Side-chain replacements in a nanobody directed at an EVE domain

A surface that mixes charged side chains, exposed backbone and nonpolar groups poses a problem of compensation: a binder must replace the water it strips from polar atoms while fitting closely against their hydrophobic neighbours. The site studied here, on an EVE domain-containing protein from Bacteroidota, presented such a mixture across its loops, strands and helices. All structures and effects described came from a structure prediction model, and real binding may differ.

The target sequence was: MNRWLIKSDPEEYGWELMQKDKTTLWTGVRNYQARNNLRLMKKGDELLFYHSNIDMAIVGLCKLNKEAQPDPTATEGDWSCVEIKAIRSLAKPVTLSQIKAHEDLQQFGLVRNARLSVMPVSEKEWQAISDMAGE

The starting nanobody (VHH) was: QVQLVESGGGLVQPGGSLRLSCVASGFSVSLANINWFRQAPGKEREFVAGVRFYRGRTYYADSVKGRFTVSRDDAKNTVYLQMNSLKPEDTGVYYCKRFWFDDDNSLWGQGTQVTVSS

Predicted complex (target, then binder):
């Protein structure tokens, strides 16, 4: 089982909407590295749902429901989407400030690559985030 | 070439109605997530309503629920915002935007002015 983080602007598609929808296709990814990360996901993999922009916090947990398939929103290029399922809110949100201050998270993609919207989360990074979330 | 063009704004009295149009070129609205935003002078741009590709789900800001309806006409490649029971607080420039989960691929329209005044 692998673990991931995905980003969404809460003004456009926040965690509350993801929970209401229960499942969604994660379409419109147009970054090469993010696309490759989607293609590595396996059914049952866990994903942290991160609010970008205003809230800047990890707020929820999802699971991968359907593995990568051609992105139907793409009119050109070789792009992929996945289907995700909302599982639960974190016990406490984990802010970007907390993540940047955490000694075990200095190499985490959220700290090192601000433009990447889909990234892997190592077991060590996952444990640190889970501890901060009170889980 | 991809673009979004809003129209249908204007001057309207409180309690009145307007229908805004957002016409897409270079892509299909039926395969996109389209949001409406608005911006009043001196304020931040704010979400109003949206329609999603996936299952055609619609969403509304609390301030407009029950008064505004977003809809999609695939044949005309257009998203509409029907605005009823308009209030002075609804005054602003209204924009449609194609939403991507990847920040770098956002597409905005040019905006249409809506003024609600006596």
């Amino acid at each position: 089982m692998n673990r991931w983080l995905i980003k969404s602007d809460p003004e456009e598609y926040g965690w509350e909407l993801m929970q209401k929808d229960k499942t969604t296709l994660w379409t419109g990814v147009r970054n090469y590295q993010a696309r490759n990360n989607l293609r590595l996901m396996k059914k049952g993999d866990e994903l942290l749902f991160y609010h970008s922009n205003i809230d800047m916090a990890i707020v929820g947990l999802c699971k991968l429901n359907k593995e990568a398939q051609p992105d139907p929103t793409a009119t050109e290029g070789d792009w992929s989407c996945v289907e995700i399922k909302a599982i639960r809110s974190l016990a406490k949100p984990v802010t970007l400030s907390q993540i940047k201050a955490h000694e075990d998270l200095q190499q985490f993609g959220l700290v090192r690559n601000a433009r990447l919207s889909v990234m892997p989360v190592s077991e060590k990074e996952w444990q640190a985030i889970s501890d901060m979330a009170g889980e | 070439q991809v673009q979004l063009v809003e129209s249908g704004g204007g001057l309207v009295q409180p309690g009145g109605s307007l229908r805004l149009s957002c016409v897409a070129s270079g892509f299909s609205v039926s395969l996109a997530n389209i949001n409406w935003f608005r911006q009043a002078p001196g304020k931040e741009r704010e979400f109003v309503a949206g329609v999603r590709f996936y299952r055609g789900r619609t969403y509304y800001a609390d301030s407009v629920k029950g008064r505004f309806t977003v809809s999609r006409d695939d044949a005309k490649n257009t998203v509409y915002l029907q605005m009823n029971s308009l209030k002075p607080e609804d005054t602003g420039v209204y924009y449609c935007k194609r939403f991507w989960f990847d920040d770098d691929n956002s597409l905005w329209g040019q905006g249409t002015q809506v003024t609600v005044s006596s």

Residues were numbered sequentially along each chain, without an antibody numbering scheme. Each variant was made from, and compared with, the best design up to that point, termed the parent sequence.

The first variant combined Y59M in CDR2 with W100Q in CDR3. Y59 had touched target L17 and hydrogen-bonded to D21, while W100 had covered target G28, R30 and T73. The predicted verdict was a roughly equivalent binder, and the parent sequence stood. M59 retained only target L17 and Q100 only target G28. Neither ring appeared essential, although new contacts, including a backbone hydrogen bond from binder F101 to target T27, may have offset the losses.

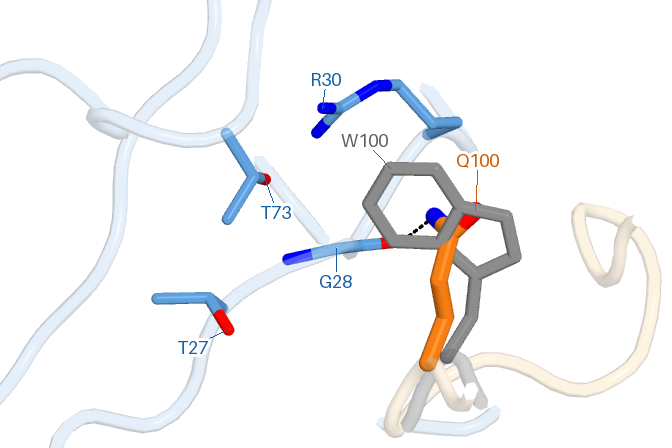
W100Q beside target T27, G28, R30 and T73, with the old side chain gray, the new one orange and target residues blue. Each close-up shows one of several predicted models, with close polar atoms joined by dashes; a bond that most other predictions lack is treated as absent in the text.

L31F was paired with Y54L. L31, in CDR1, had grazed target P72 and T73, and Y54 had rested on target T24 and L25 while hydrogen-bonding to T23 and E83. This form was predicted to grip about as tightly and was not retained. F31 settled against target P72, whereas L54, lacking a hydroxyl, kept only target T24. Either the tyrosine's bonds mattered little or the added packing compensated.

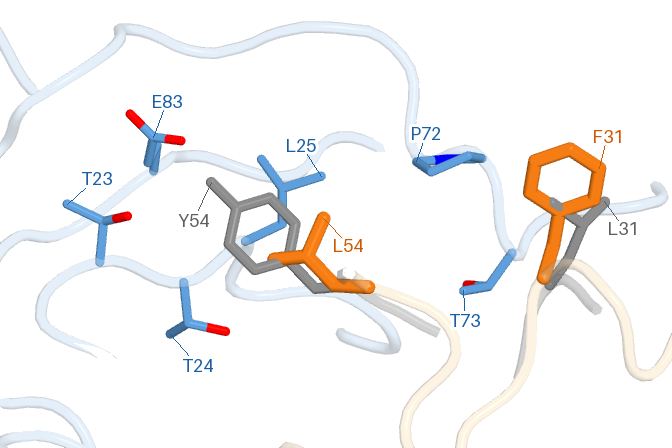
Y54L and L31F with target T23, T24, L25, P72, T73 and E83.

R55G and K97H replaced an arginine that had skimmed target T23 and a lysine that had formed a salt bridge with target E12. The computed binding outlook was strongly negative, and both were discarded. The variant could not be placed reliably on the target. Histidine, shorter and mostly uncharged, probably could not sustain the bridge, though glycine may also have loosened CDR2.

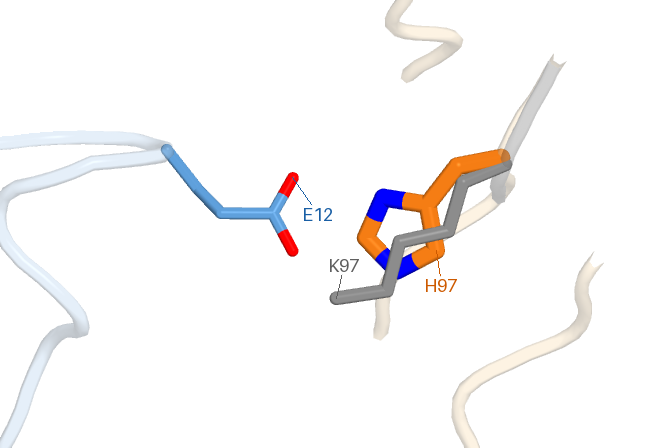
K97H near target E12, with the variant superimposed on the pose of the parent sequence.

S28T and R55L altered a serine with no persistent target contact and the same arginine near target T23. With these applied, binding was expected to stay essentially flat, so the parent sequence remained. Neither new residue engaged the target steadily, suggesting that the charge at binder position 55 was dispensable.

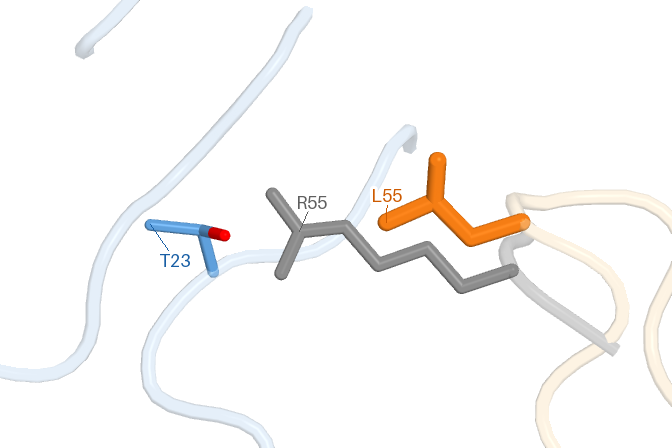
R55L beside target T23.

In CDR3, D103P accompanied D104L. D103 had made no lasting contact, whereas D104 had formed a salt bridge with target R115. The prediction was of an improved binder, which became the parent sequence. The bridge disappeared and neither new residue held a steady contact, so the contacts did not explain the gain. Proline may have restrained the loop, or removing adjacent negative charges may have helped.

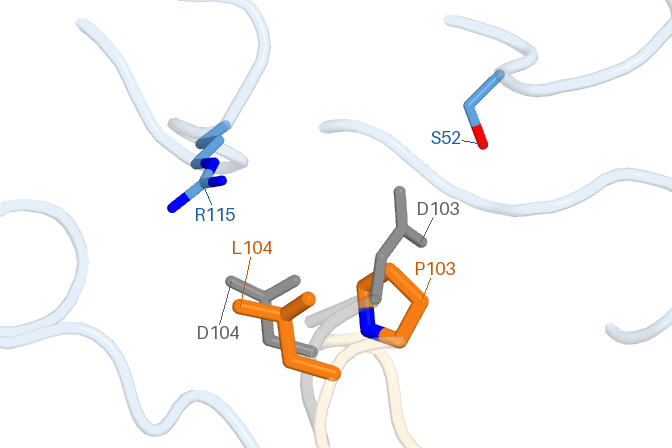
D104L and D103P with target S52 and R115.

L31W and Y54R came next. L31 now lay against target P72, and Y54 against target T24 and L25, with a hydrogen bond to E83. This form was modelled as gripping far less tightly and was dropped. W31 still met target P72, but R54 only brushed target L25, and binder F53 lost target P72 and T73. Arginine may have suited this packing site poorly, or the bulky tryptophan may have displaced F53.

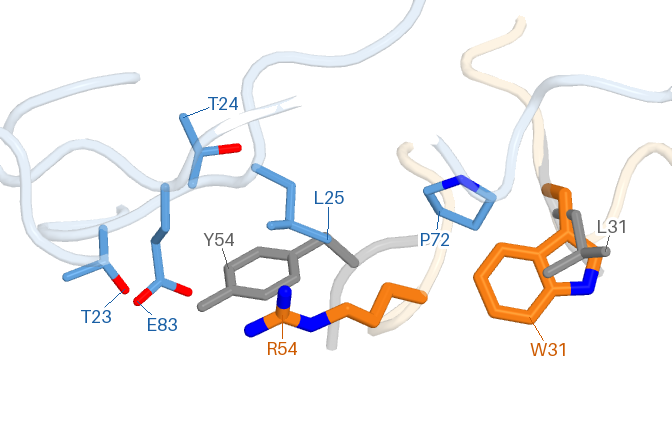
Y54R and L31W with target T23, T24, L25, P72 and E83.

R57K and Y59P changed the residues around target D21. R57 had formed a salt bridge with it and bonded to the target backbone at D21 and T23; Y59 had bonded to D21 and touched target L17. The predicted outlook for binding was much poorer, and the parent sequence was kept. K57 reached target D21 and its backbone without the salt bridge, and P59 met only target L17. Lysine probably could not reproduce arginine's spread of hydrogen bonds, and proline may have distorted the strand.

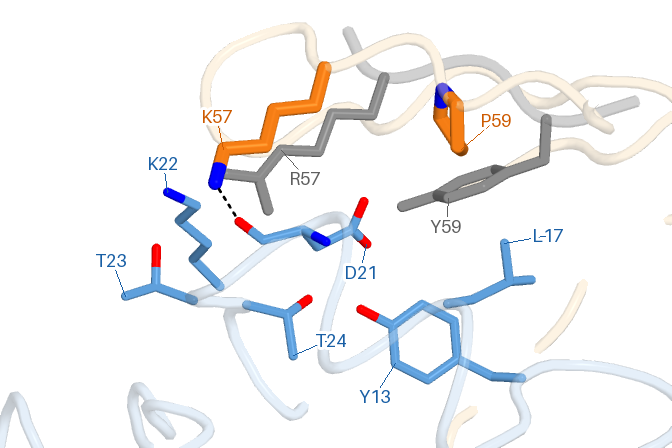
R57K and Y59P with target Y13, L17 and D21 to T24.

F101N and D102I replaced a ring lying against target Y13, W26 and T27 and an aspartate bonded to the backbone of target R30 and N31. With both in place, binding was expected to fall sharply, and neither was kept. No dependable bound arrangement emerged. The loss of aromatic packing, of hydrogen-bond acceptors or of both could have been responsible.

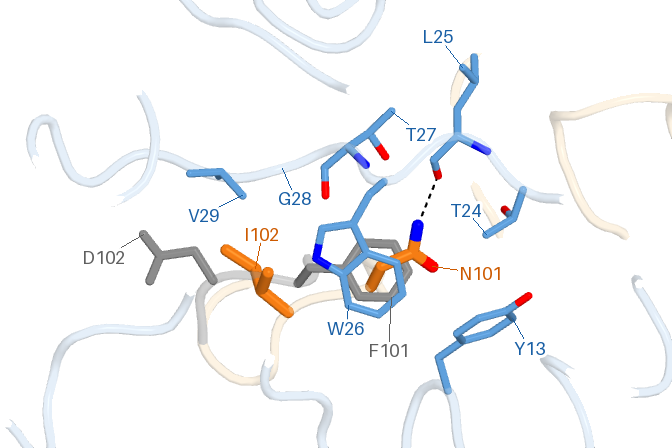
F101N and D102I with target Y13 and T24 to V29.

L31I was combined with W100D. L31 had contacted target P72, and W100 target G28 and R30. The computed verdict was an improved binder, and both replacements entered the parent sequence. I31 preserved its contact, while D100 touched only target G28. No new contact accounted for the gain, although an acidic residue near target R30 may have been electrostatically favorable.

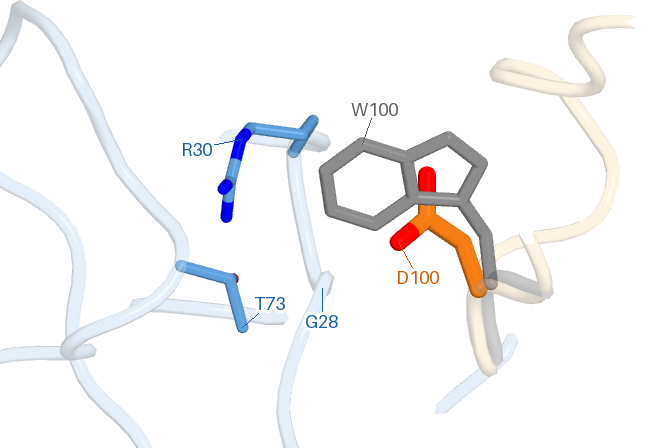
W100D with target G28, R30 and T73.

I31V shortened the residue against target P72, while G56D altered a position with no steady contact. The resulting form was predicted to grip more tightly and was carried forward. V31 still reached target P72, D56 remained unengaged, and binder R52 gained packing against target Y13. A small hydrophobic group apparently sufficed at position 31, but the benefit could not be assigned to either replacement alone.

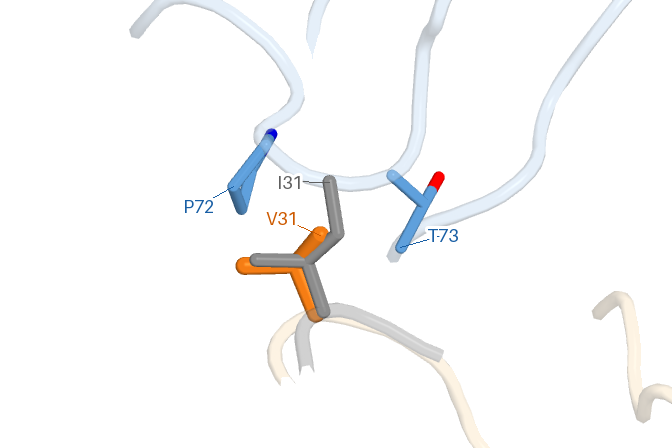
I31V beside target P72 and T73.

R52V and F101S were then introduced. R52 had touched target Y13 and bonded to the backbone of E12, and F101 had nestled among target S8, Y13 and W26. The modelled binding outlook was markedly negative, and the variant was set aside. V52 scarcely reached the target, S101 bonded to the backbone of target V29, and binder N35 and F37 lost hold of target E12. The smaller side chains probably left space that the new hydrogen bond could not make up for.

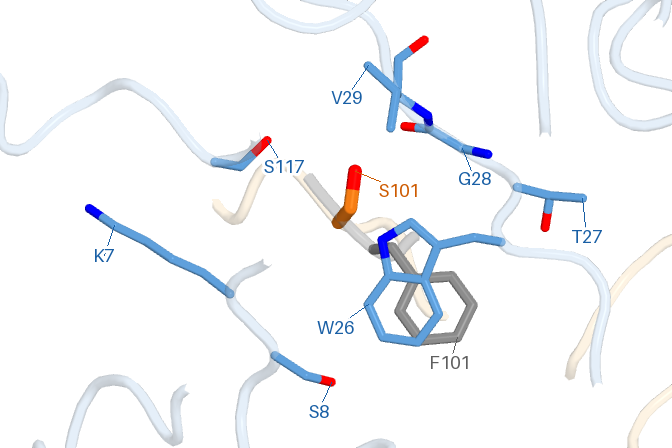
F101S with target K7, S8, W26 to V29 and S117.

N105G alone removed a side chain that had leaned on target R30. With this replacement, binding was expected to rise, and it joined the parent sequence. G105 made no steady contact itself, but binder D102 exchanged its earlier bond to target R30 for backbone-to-backbone bonds with target G28 and R30, and also bonded to target S117. Glycine's conformational freedom probably allowed CDR3 to align more closely with the target loop.

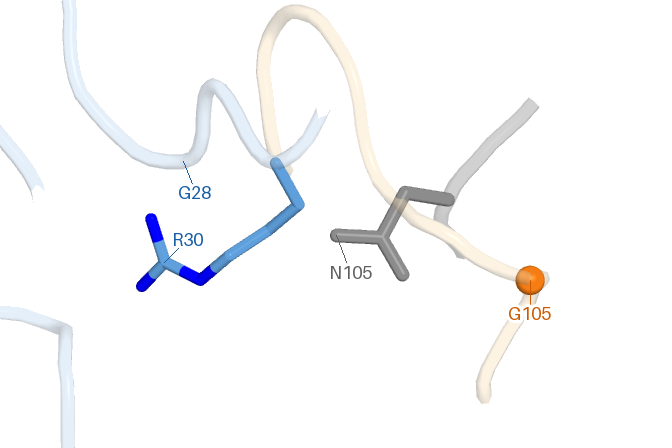
N105G beside target G28 and R30.

F101L was also made alone. F101 had contacted target S8, Y13, W26 and T27, with a backbone hydrogen bond to T27. The predicted verdict was a severely impaired binder, so phenylalanine stayed. L101 met only target W26 and G28, and binder D102 lost its backbone pairing. Hydrophobicity alone thus seemed insufficient: the flat ring probably both fitted the aromatic patch and positioned the adjoining backbone.

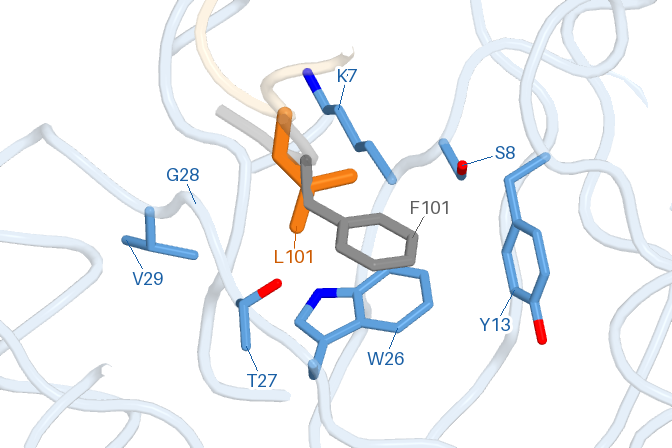
F101L with target K7, S8, Y13 and W26 to V29.

R57L and Y59K again replaced the arginine bridged to target D21 and the tyrosine spanning target L17 and D21. This form was computed to grip less tightly and was not adopted. L57 touched target D21 and K59 target L17, but their predecessors' polar bonds were gone. Binder R52 and R55 formed new bonds to target D21, apparently without making up the loss.

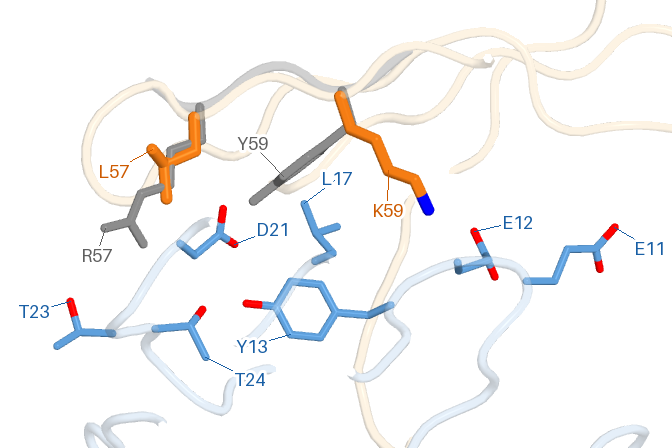
Y59K and R57L with target E11 to Y13, L17, D21, T23 and T24.

Y54P was paired with D102N. Y54 had engaged target T24, L25 and E83, while D102 had bonded to target G28, R30 and S117 and touched V29. The expected binding outlook was strongly unfavorable, leaving the parent sequence unchanged. P54 met only target L25 and N102 only target R30, both without hydrogen bonds. Proline may have deformed CDR2, or the aspartate's charge may have been needed to seat CDR3.

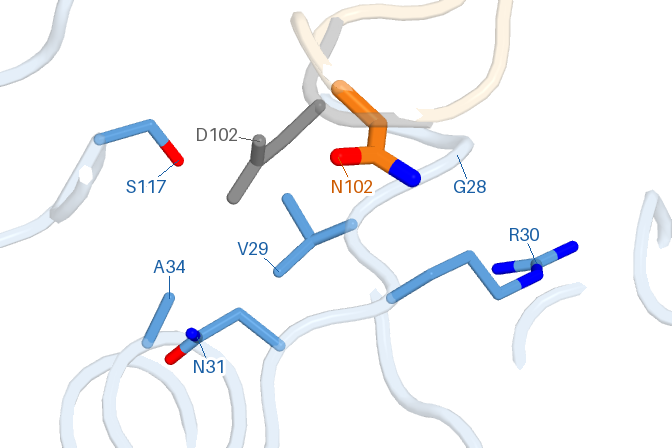
D102N with target G28 to N31, A34 and S117.

F27N and F53I replaced a ring that had grazed target T75 and another spread across target L25, T27, P72 and T73. With these applied, binding was predicted to fall, and the variant was rejected. N27 had no steady contact, I53 kept only target P72, and binder V31 lost its own contact there. Isoleucine probably could not span the same surface, though F27 may also have supported the shape of CDR1.

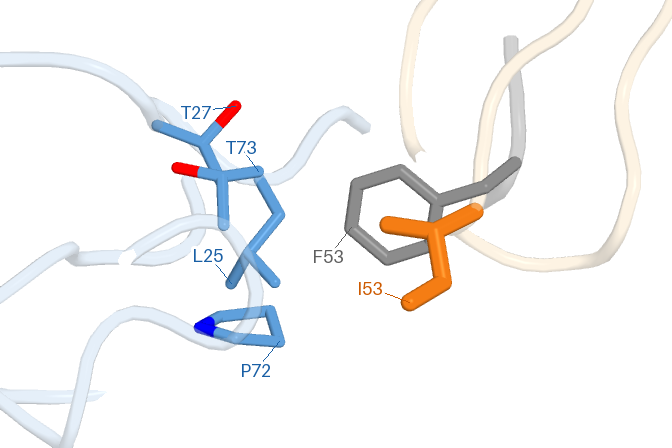
F53I with target L25, T27, P72 and T73.

The best design overall carried L31V (by way of isoleucine), G56D, W100D, D103P, D104L and N105G. It was predicted to bind far better than the starting nanobody, and its interface was modelled with confidence.

Its sequence was: QVQLVESGGGLVQPGGSLRLSCVASGFSVSVANINWFRQAPGKEREFVAGVRFYRDRTYYADSVKGRFTVSRDDAKNTVYLQMNSLKPEDTGVYYCKRFDFDPLGSLWGQGTQVTVSS

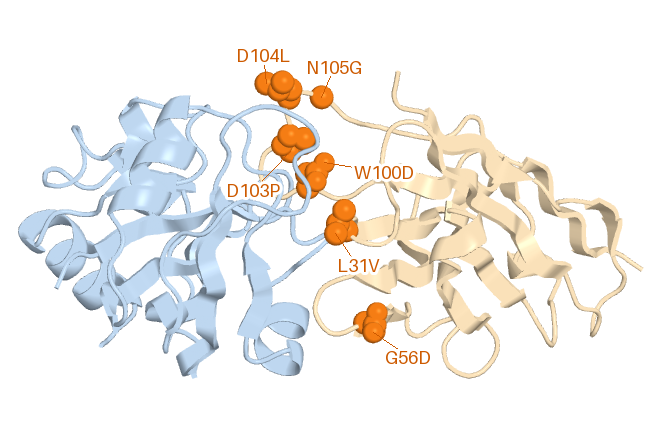
The final complex, with the target pale blue, the binder pale orange and side chains differing from the start as orange spheres.

The predictions favored a binder with phenylalanine at position 101 against target Y13 and W26, and with glycine at 105, which appeared to let D102 pair with the target backbone. These preferences rested on single replacements. Paired replacements supported, less directly, a broad ring at binder position 53 across target L25, T27, P72 and T73, lysine at 97 against target E12, and arginines at 57 and 52 against target D21 and Y13 respectively. An uncharged packing residue such as tyrosine suited binder positions 54 and 59, and a small hydrophobic one suited 31.

Neither tryptophan at binder position 100 nor the salt bridge from 104 appeared necessary, and the preferred design carried aspartate at 56 and 100, proline at 103 and leucine at 104. The predictions argued against smaller or non-aromatic residues at 101, and against variants that removed the salt bridges from 57 or 97, placed proline at 54 or 59, or combined tryptophan at 31 with arginine at 54.